Substitutions in a nanobody against a DUF1120 protein

The target was a DUF1120 domain-containing protein from Enterobacteriaceae: HHNSALNPTGKSNKLVQLGRKNSTLNITCTAPTLIAVTSKDNRQSTIVALNDTSYIEKAYDTLVDMKGTKNAFGLGSAPNGQKIGAASFGIDRSNGGIHAADDTGEIPVDLIQTDHWSAATPTWKASSNGAFCSLTSCSAIERGYSVAKTGELTPVAITAVTFPLLIDAAVNDNTILGSDETIKLDGNVTISVQYL

The starting nanobody, numbered sequentially along its chain: EVQLVESGGGLVQAGGSLRLSCAASGRTSSITSMGWFRQAPGKERTFVARILLSDGRTYYADSVKGRFTISRDNAKNTVYLQMNSLKPEDTAIYYCAAYEFNPAYGFEPYWGQGTQVTVSS

In silico complex, binder last:
């Protein structure tokens, strides 16, 4: 009851939404290769607090407001030392934008993930929302993404794959970040292509 | 260059149907899939449907599953989008997309100019 009285509905969101950005990750190989993609946030300490009154709206392909930091990427600090904001970053699994090819041409695939990247034998499953991280923080490499032939859960060897990417960012307003007309976002994410 | 020409858009009452066509011409031998995206005013272009030309495998956005069907004419590099049970929220410019596969560069999309679909309530 205290939270509902102190934190009204999502209409009181204190973070300024920068909107969704789309991009693509294109990978080509000279021969059919088993690959996975991992990510690491190099700005995790700059993630603003996320909660019922400060959140990223409509994150990932599930379009659910992101009110916790486990899935968040940092955007750096303003000159006055305040944390700029937070972003969600992941793969859009909900459309036909994932393309993969082997030596016969384009093949039908599903997006698969493991949440046990460092295990001796990672377990692969269908992806639920495409988020690059979800378990403890985006500064840990716990999740990897690959593709499988449609209906399978084992990585398939590819000569090309395209991953559509979604980035949703939210920032503190100017009263918190200062009156700087040129506050620059300073996110830093490492995307690694891993051979399997 | 690949050229894509959409047709079949128009004004229709809610609950009605339309059939969109997209013909690909020019350098089409490397096209591996074709599909449809749509863009409502003030919004980003969003995926609707795609078909793989090699085996006919189809993909649909959740918002259109069961109502829209993508199909192709193998002889003509033409794809169709049969849109049934249309709703006002389906109102958008519908764009045809074709994806070229190049082993050196991967997948590259080509876009048509779009066809307007308006669904009145």
């Amino acid at each position: 009851h205290h939270n509902s009285a102190l934190n009204p509905t999502g209409k009181s969101n204190k973070l300024v939404q920068l909107g969704r950005k789309n991009s693509t990750l294109n990978i080509t190989c000279t021969a059919p290769t088993l690959i996975a993609v991992t990510s690491k946030d190099n700005r995790q300490s700059t993630i603003v607090a996320l909660n019922d009154t400060s959140y990223i709206e409509k994150a990932y392909d599930t379009l659910v407001d992101m009110k916790g930091t486990k899935n968040a990427f940092g955007l750096g600090s303003a000159p006055n030392g305040q944390k700029i904001g937070a972003a969600s970053f992941g793969i859009d699994r909900s459309n036909g934008g994932i393309h993969a090819a082997d030596d016969t041409g384009e093949i039908p695939v599903d997006l698969i993930q493991t949440d046990h990247w460092s295990a001796a034998t990672p377990t692969w499953k269908a992806s639920s929302n495409g988020a690059f991280c979800s378990l403890t923080s985006c500064s840990a490499i716990e999740r990897g993404y690959s593709v499988a032939k449609t209906g399978e859960l084992t990585p398939v060897a590819i000569t090309a794959v395209t991953f559509p990417l979604l980035i949703d960012a939210a920032v503190n307003d100017n009263t918190i970040l200062g009156s700087d007309e040129t506050i620059k976002l300073d996110g830093n994410v490492t995307i690694s292509v891993q051979y399997l | 260059e690949v050229q894509l020409v959409e047709s079949g858009g128009g004004l229709v009452q809610a609950g009605g149907s339309l059939r969109l066509s997209c013909a690909a011409s020019g350098r089409t031998s490397s096209i591996t899939s074709m599909g449809w995206f749509r863009q409502a005013p003030g919004k980003e272009r969003t995926f609707v449907a795609r078909i793989l030309l090699s085996d006919g495998r189809t993909y649909y956005a959740d918002s259109v599953k069961g109502r829209f069907t993508i199909s192709r004419d193998n002889a003509k590099n033409t794809v169709y989008l049969q849109m049934n049970s249309l709703k006002p929220e389906d109102t958008a410019i519908y764009y045809c997309a074709a994806y070229e596969f190049n082993p050196a560069y991967g997948f590259e999309p080509y876009w048509g100019q779009g066809t307007q679909v308006t669904v009145s309530s």

None of these binders was made or assayed, and all structures and binding effects are predictions.

The first mutant, Y59R in CDR2, was predicted to bind much less avidly than the starting design, which served as the initial template. The tyrosine had only grazed target P108, V109 and T150, yet with arginine the nanobody could not be placed reliably on the target. A flexible, charged side chain probably suited this largely nonpolar patch less well than a ring.

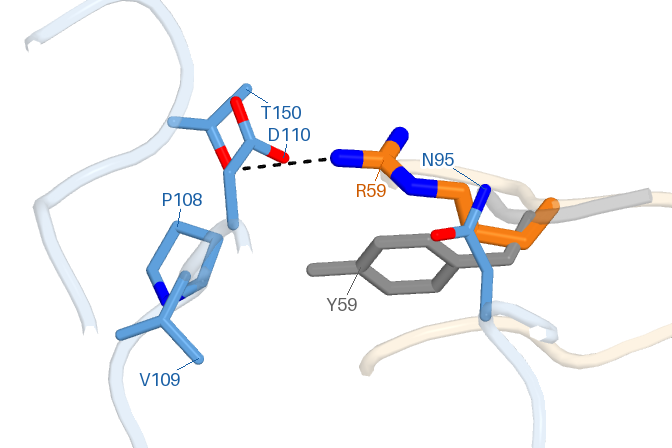
Y59R near target N95, P108, V109 and T150, with the old side chain gray, the new one orange and target residues blue. Throughout, dashed lines are the polar contacts of just the one model drawn; some don't hold up in repeat predictions, and the text doesn't count them.

Against the target, the CDR3 mutant F101R performed far worse than the template in the predictions. The phenylalanine had rested on target A101 and A160, and the mutant had no convincing binding mode. Alanines offer a methyl surface and nothing to pair with a charge, which may explain the loss.

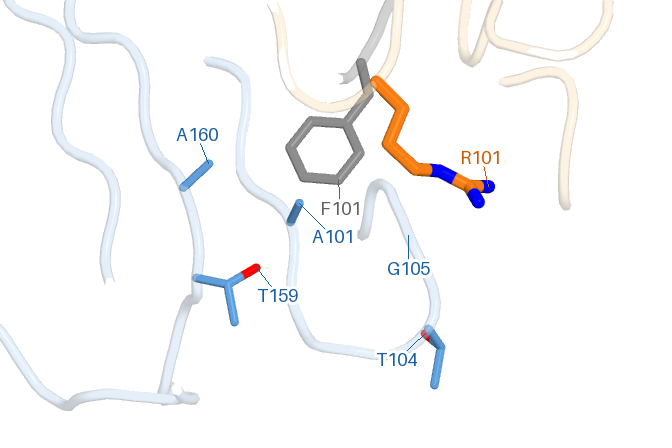
F101R overlaid on the template complex, beside target A101, G105 and A160.

For S33R in CDR1, the short version was much weaker predicted binding. The serine had made only glancing contact with target H99 and E106. Although arginine could in principle pair with that glutamate, no dependable complex emerged, suggesting too little room for a long side chain.

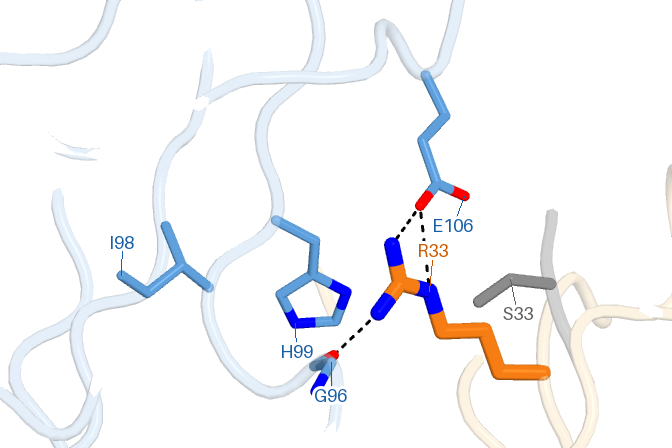
S33R with target G96, I98, H99 and E106.

F107Y, applied to CDR3, yielded what was modelled as a far looser binder. The phenylalanine had nestled against target H99, A100, A101, E106 and A160, whereas the tyrosine mutant found no well-defined position. Only a hydroxyl had been added, so I suspect the site was too snug for it or buried it without a partner.

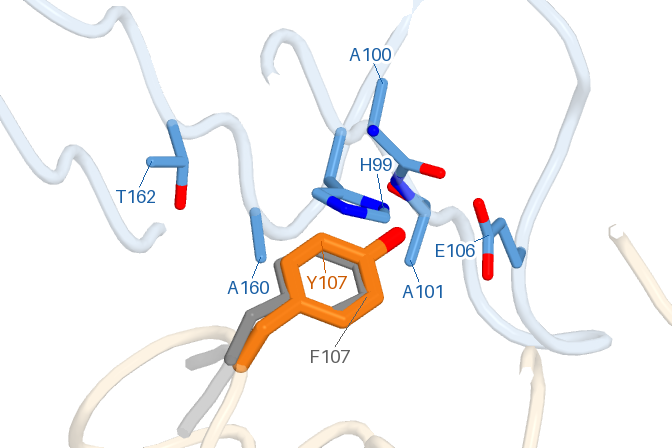
F107Y among target H99, A100, A101, E106 and A160.

In the S33K mutant, the computed association with the target was far weaker than in the template. The serine's light touch on target H99 and E106 gave way to an uncertain complex. As with arginine, the extra length apparently cost more than a positive charge near the glutamate could repay.

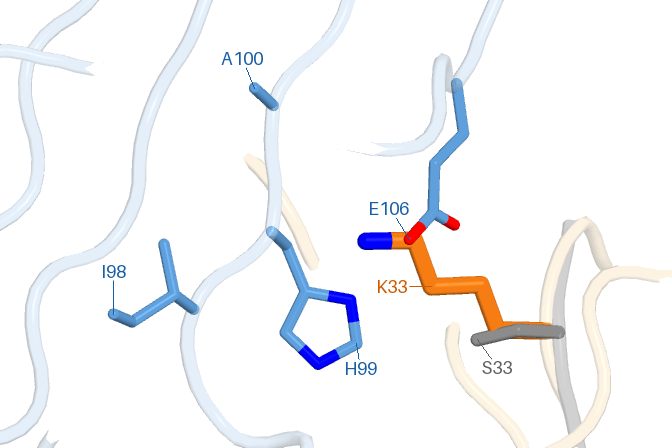
S33K overlaid on the template complex, beside target H99 and E106.

Taken alone, R57D in CDR2 was expected to make binding much less tight. The arginine had lain against target P108 and T150 without forming a salt bridge, and the mutant could not be positioned with confidence. Aspartate was presumably too short to supply that packing, and its charge may have been unwelcome beside an acidic target loop.

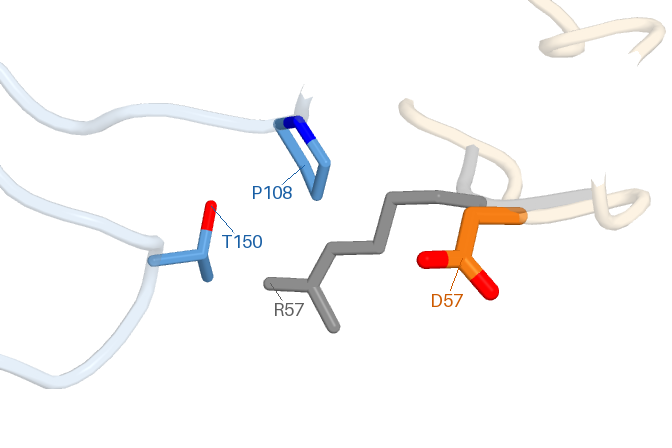
R57D with target P108 and T150.

The CDR1 mutant T32S was predicted to bind about as well as the template. Serine kept both the hydrogen bond and the packing that threonine had made with target E106, so the methyl group seemed dispensable. The template retained threonine.

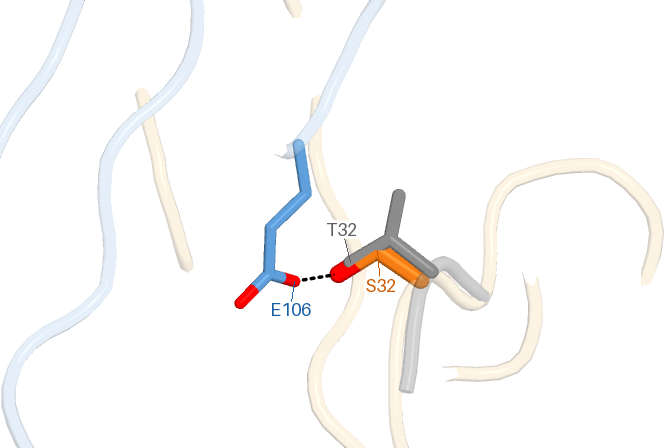
T32S beside target E106.

In the modelling, R50A in CDR2 performed far worse against the target than the template did. The arginine had hydrogen-bonded to the backbone of target G96 and I98, packed against and hydrogen-bonded to H99, and formed a salt bridge with E106. An alanine side chain can make none of those polar interactions, and no credible complex remained. I read R50 as an anchor of the interface.

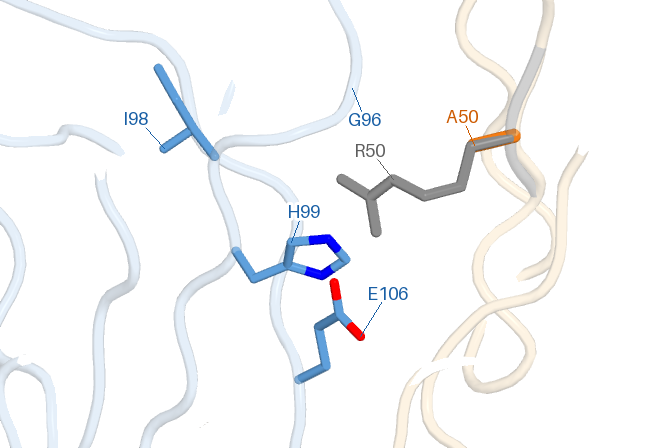
R50A overlaid on the template complex, with target G96, I98, H99 and E106.

For Y105N in CDR3, the prediction came down to no real change in binding. Tyrosine and asparagine each just brushed target T28, so the ring had probably contributed little. The starting design remained the template.

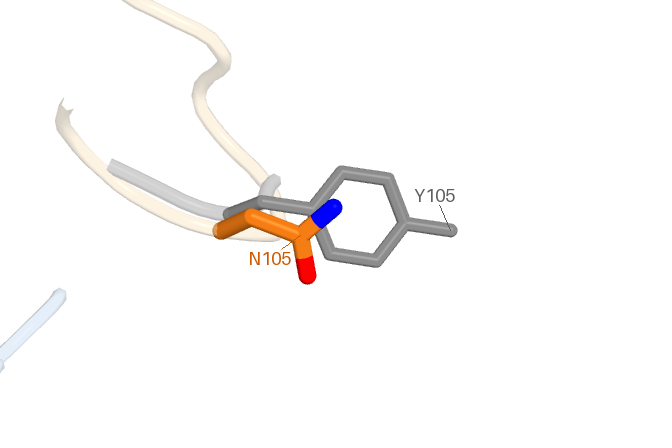
Y105N, with no target residue close enough to be drawn.

E108K, also in CDR3, yielded a binder predicted to be tighter, and it became the new template. Neither the glutamate nor the lysine made a persistent contact with the target, so the contacts did not explain the gain. Reversing the charge might have helped at longer range, given the acidic loop around target E106, but that is conjecture.

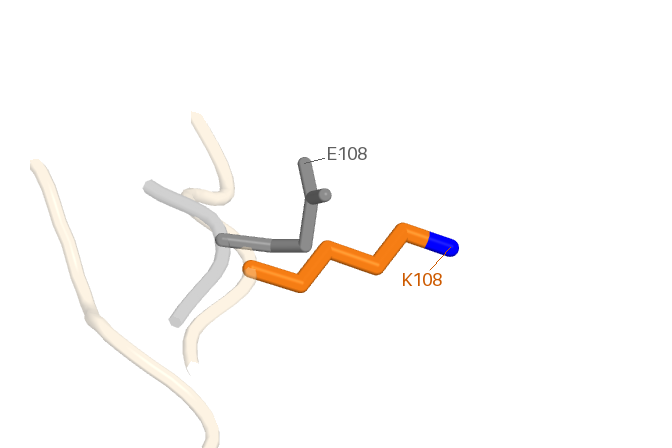
E108K on the nanobody, with no target residue in drawing range.

With P103R added to CDR3, the modelled association was about as strong as in the E108K template. The proline had made no lasting contact, while the arginine gained a hydrogen bond to the backbone of target T30 and a salt bridge with D103. Binder R50 also picked up packing against target G96. The cost of desolvating the charges or losing proline's rigidity may have offset these gains, and the substitution was not kept.

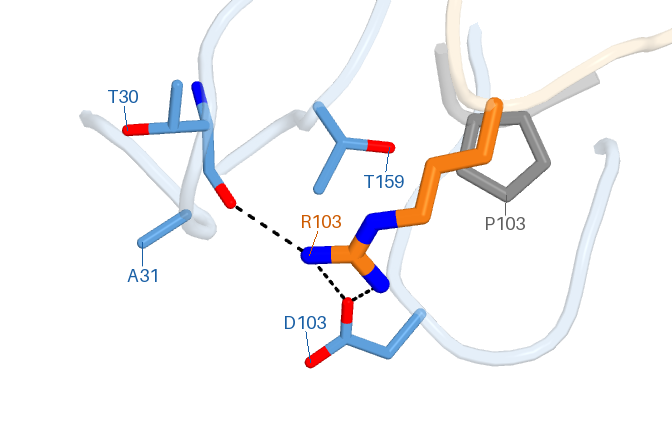
P103R with target T30, A31, D103 and T159.

Taken alone on that template, S29F in CDR1 was expected to leave binding about as tight as before. Neither side chain engaged the target consistently. Elsewhere, binder R50 gained a hydrogen bond to the backbone of target N95 and packing against G96, without evident benefit, and the template kept its serine.

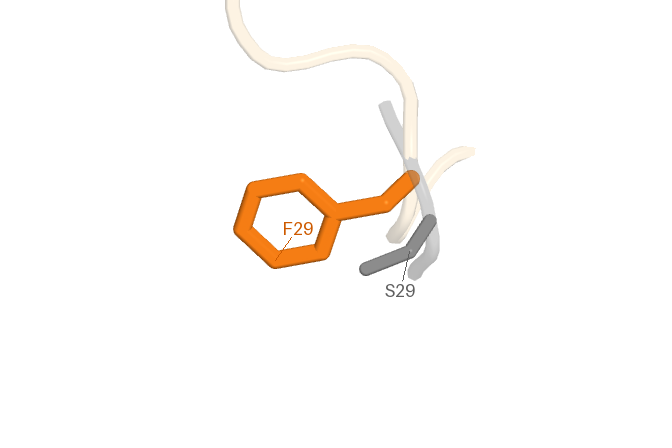
S29F, with no target residue near enough to show.

The S33F mutant was predicted to bind far less avidly than the template. In this template the serine hydrogen-bonded to target E106, and with phenylalanine the nanobody had no reliable placement. Arginine, lysine and now an uncharged ring had all fared badly here, which pointed to bulk or the lost hydroxyl more than to charge.

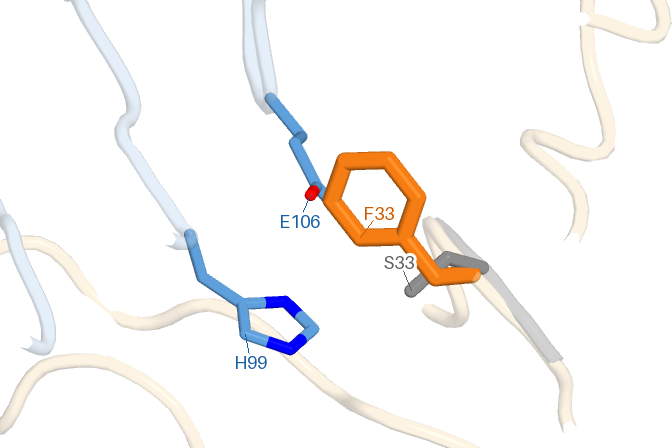
S33F overlaid on the template complex, beside target H99 and E106.

Against the target, F101L performed better than the template in the predictions and was carried forward with E108K. The phenylalanine in this template had packed against target A101, G105 and A160; leucine kept A101 and G105 but gave up A160. The contacts alone therefore did not account for the gain. Set beside F101R, the result suggested that this site preferred a nonpolar side chain and accommodated the smaller one more easily.

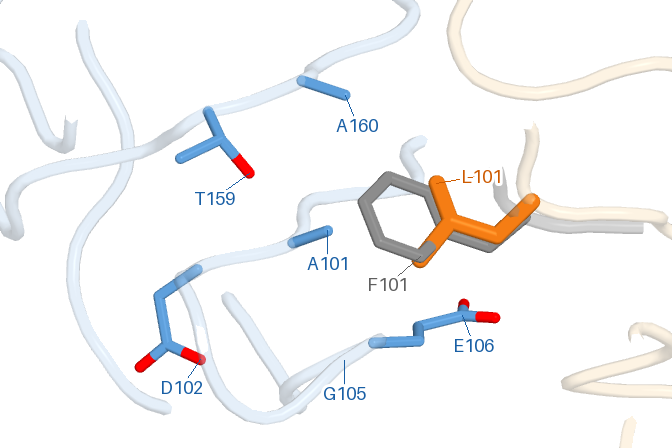
F101L with target A101, G105 and A160.

For F107S, the verdict was much worse predicted binding. The ring's packing against target H99, A100, A101, E106 and A160 vanished, and the nanobody settled in a different orientation, with a main-chain hydrogen bond between its S107 and target L185. With tyrosine also poorly tolerated, the original arrangement seemed to depend on both the size and the nonpolar character of phenylalanine.

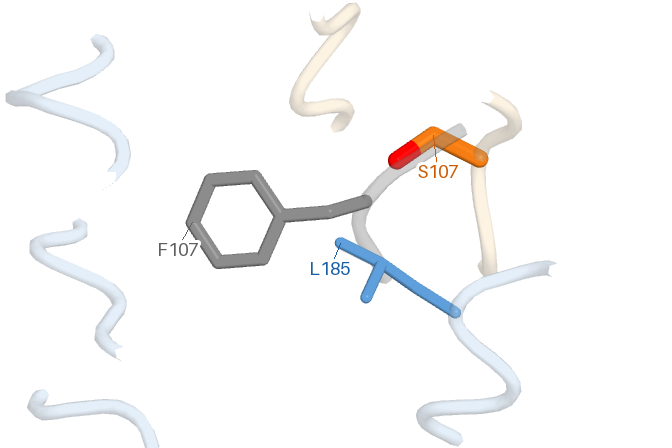
F107S with the two binders superimposed, near target L185.

Y59W, applied to CDR2, yielded a tighter binder by prediction and joined E108K and F101L in the template. The tyrosine had by then been leaning on target N95, whereas tryptophan lay against target P108. Aromatic faces pack well on proline rings, and the larger indole probably reached this one more effectively.

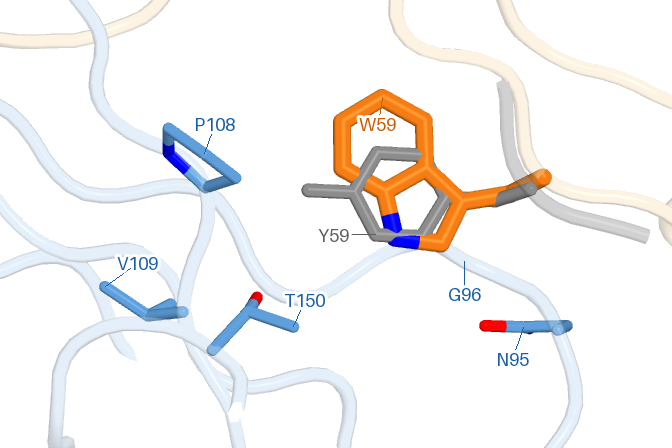
Y59W with target N95, G96, P108, V109 and T150.

In the W59V mutant, the computed association was weaker than in the template, so tryptophan stayed. Valine traded the packing on target P108 for contact with N95, and a new contact between binder L52 and target I107 did not make up the difference. Together with the tyrosine and arginine results, this suggested that a broad aromatic face on the proline served the position best.

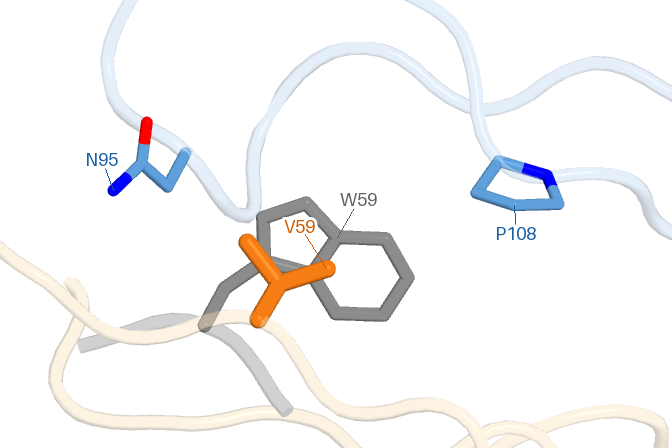
W59V with target N95 and P108.

The best design carried Y59W, F101L and E108K, had a confidently modelled interface, and was predicted to bind far better than the starting nanobody: EVQLVESGGGLVQAGGSLRLSCAASGRTSSITSMGWFRQAPGKERTFVARILLSDGRTWYADSVKGRFTISRDNAKNTVYLQMNSLKPEDTAIYYCAAYELNPAYGFKPYWGQGTQVTVSS

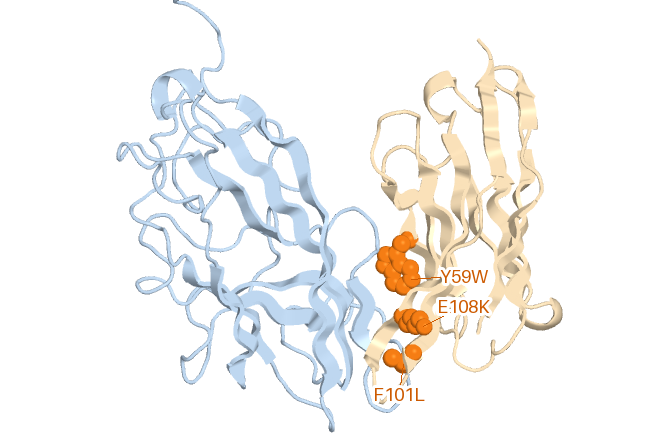
The final complex, with the target pale blue, the binder pale orange, and the Y59W, F101L and E108K side chains as orange spheres.

Overall, the predictions favored a binder that gripped the target from N95 to P108, centered on H99 and E106. On the polar side, that meant arginine at binder position 50, reaching both of those residues and the nearby backbone, and small hydroxyl side chains facing target E106: threonine or serine at binder 32 and serine at 33. For packing, they favored phenylalanine at binder 107, leucine at 101 against target A101 and G105, tryptophan at 59 against target P108, and the long arginine at 57 against target T150. Binder F47, L52 and Y99 also lined the interface but were never varied. Lysine was preferred to glutamate at binder 108, despite making no steady contact.

The predictions argued against bulk at binder 33, arginine at 59 or 101, valine at 59, aspartate at 57, truncating R50, and either hydroxylating or removing the ring of F107. The substitutions at binder 29, 103 and 105 brought no predicted benefit, even when one added a salt bridge, so close fit at the center of this site appeared to matter more than extra contacts around its edge.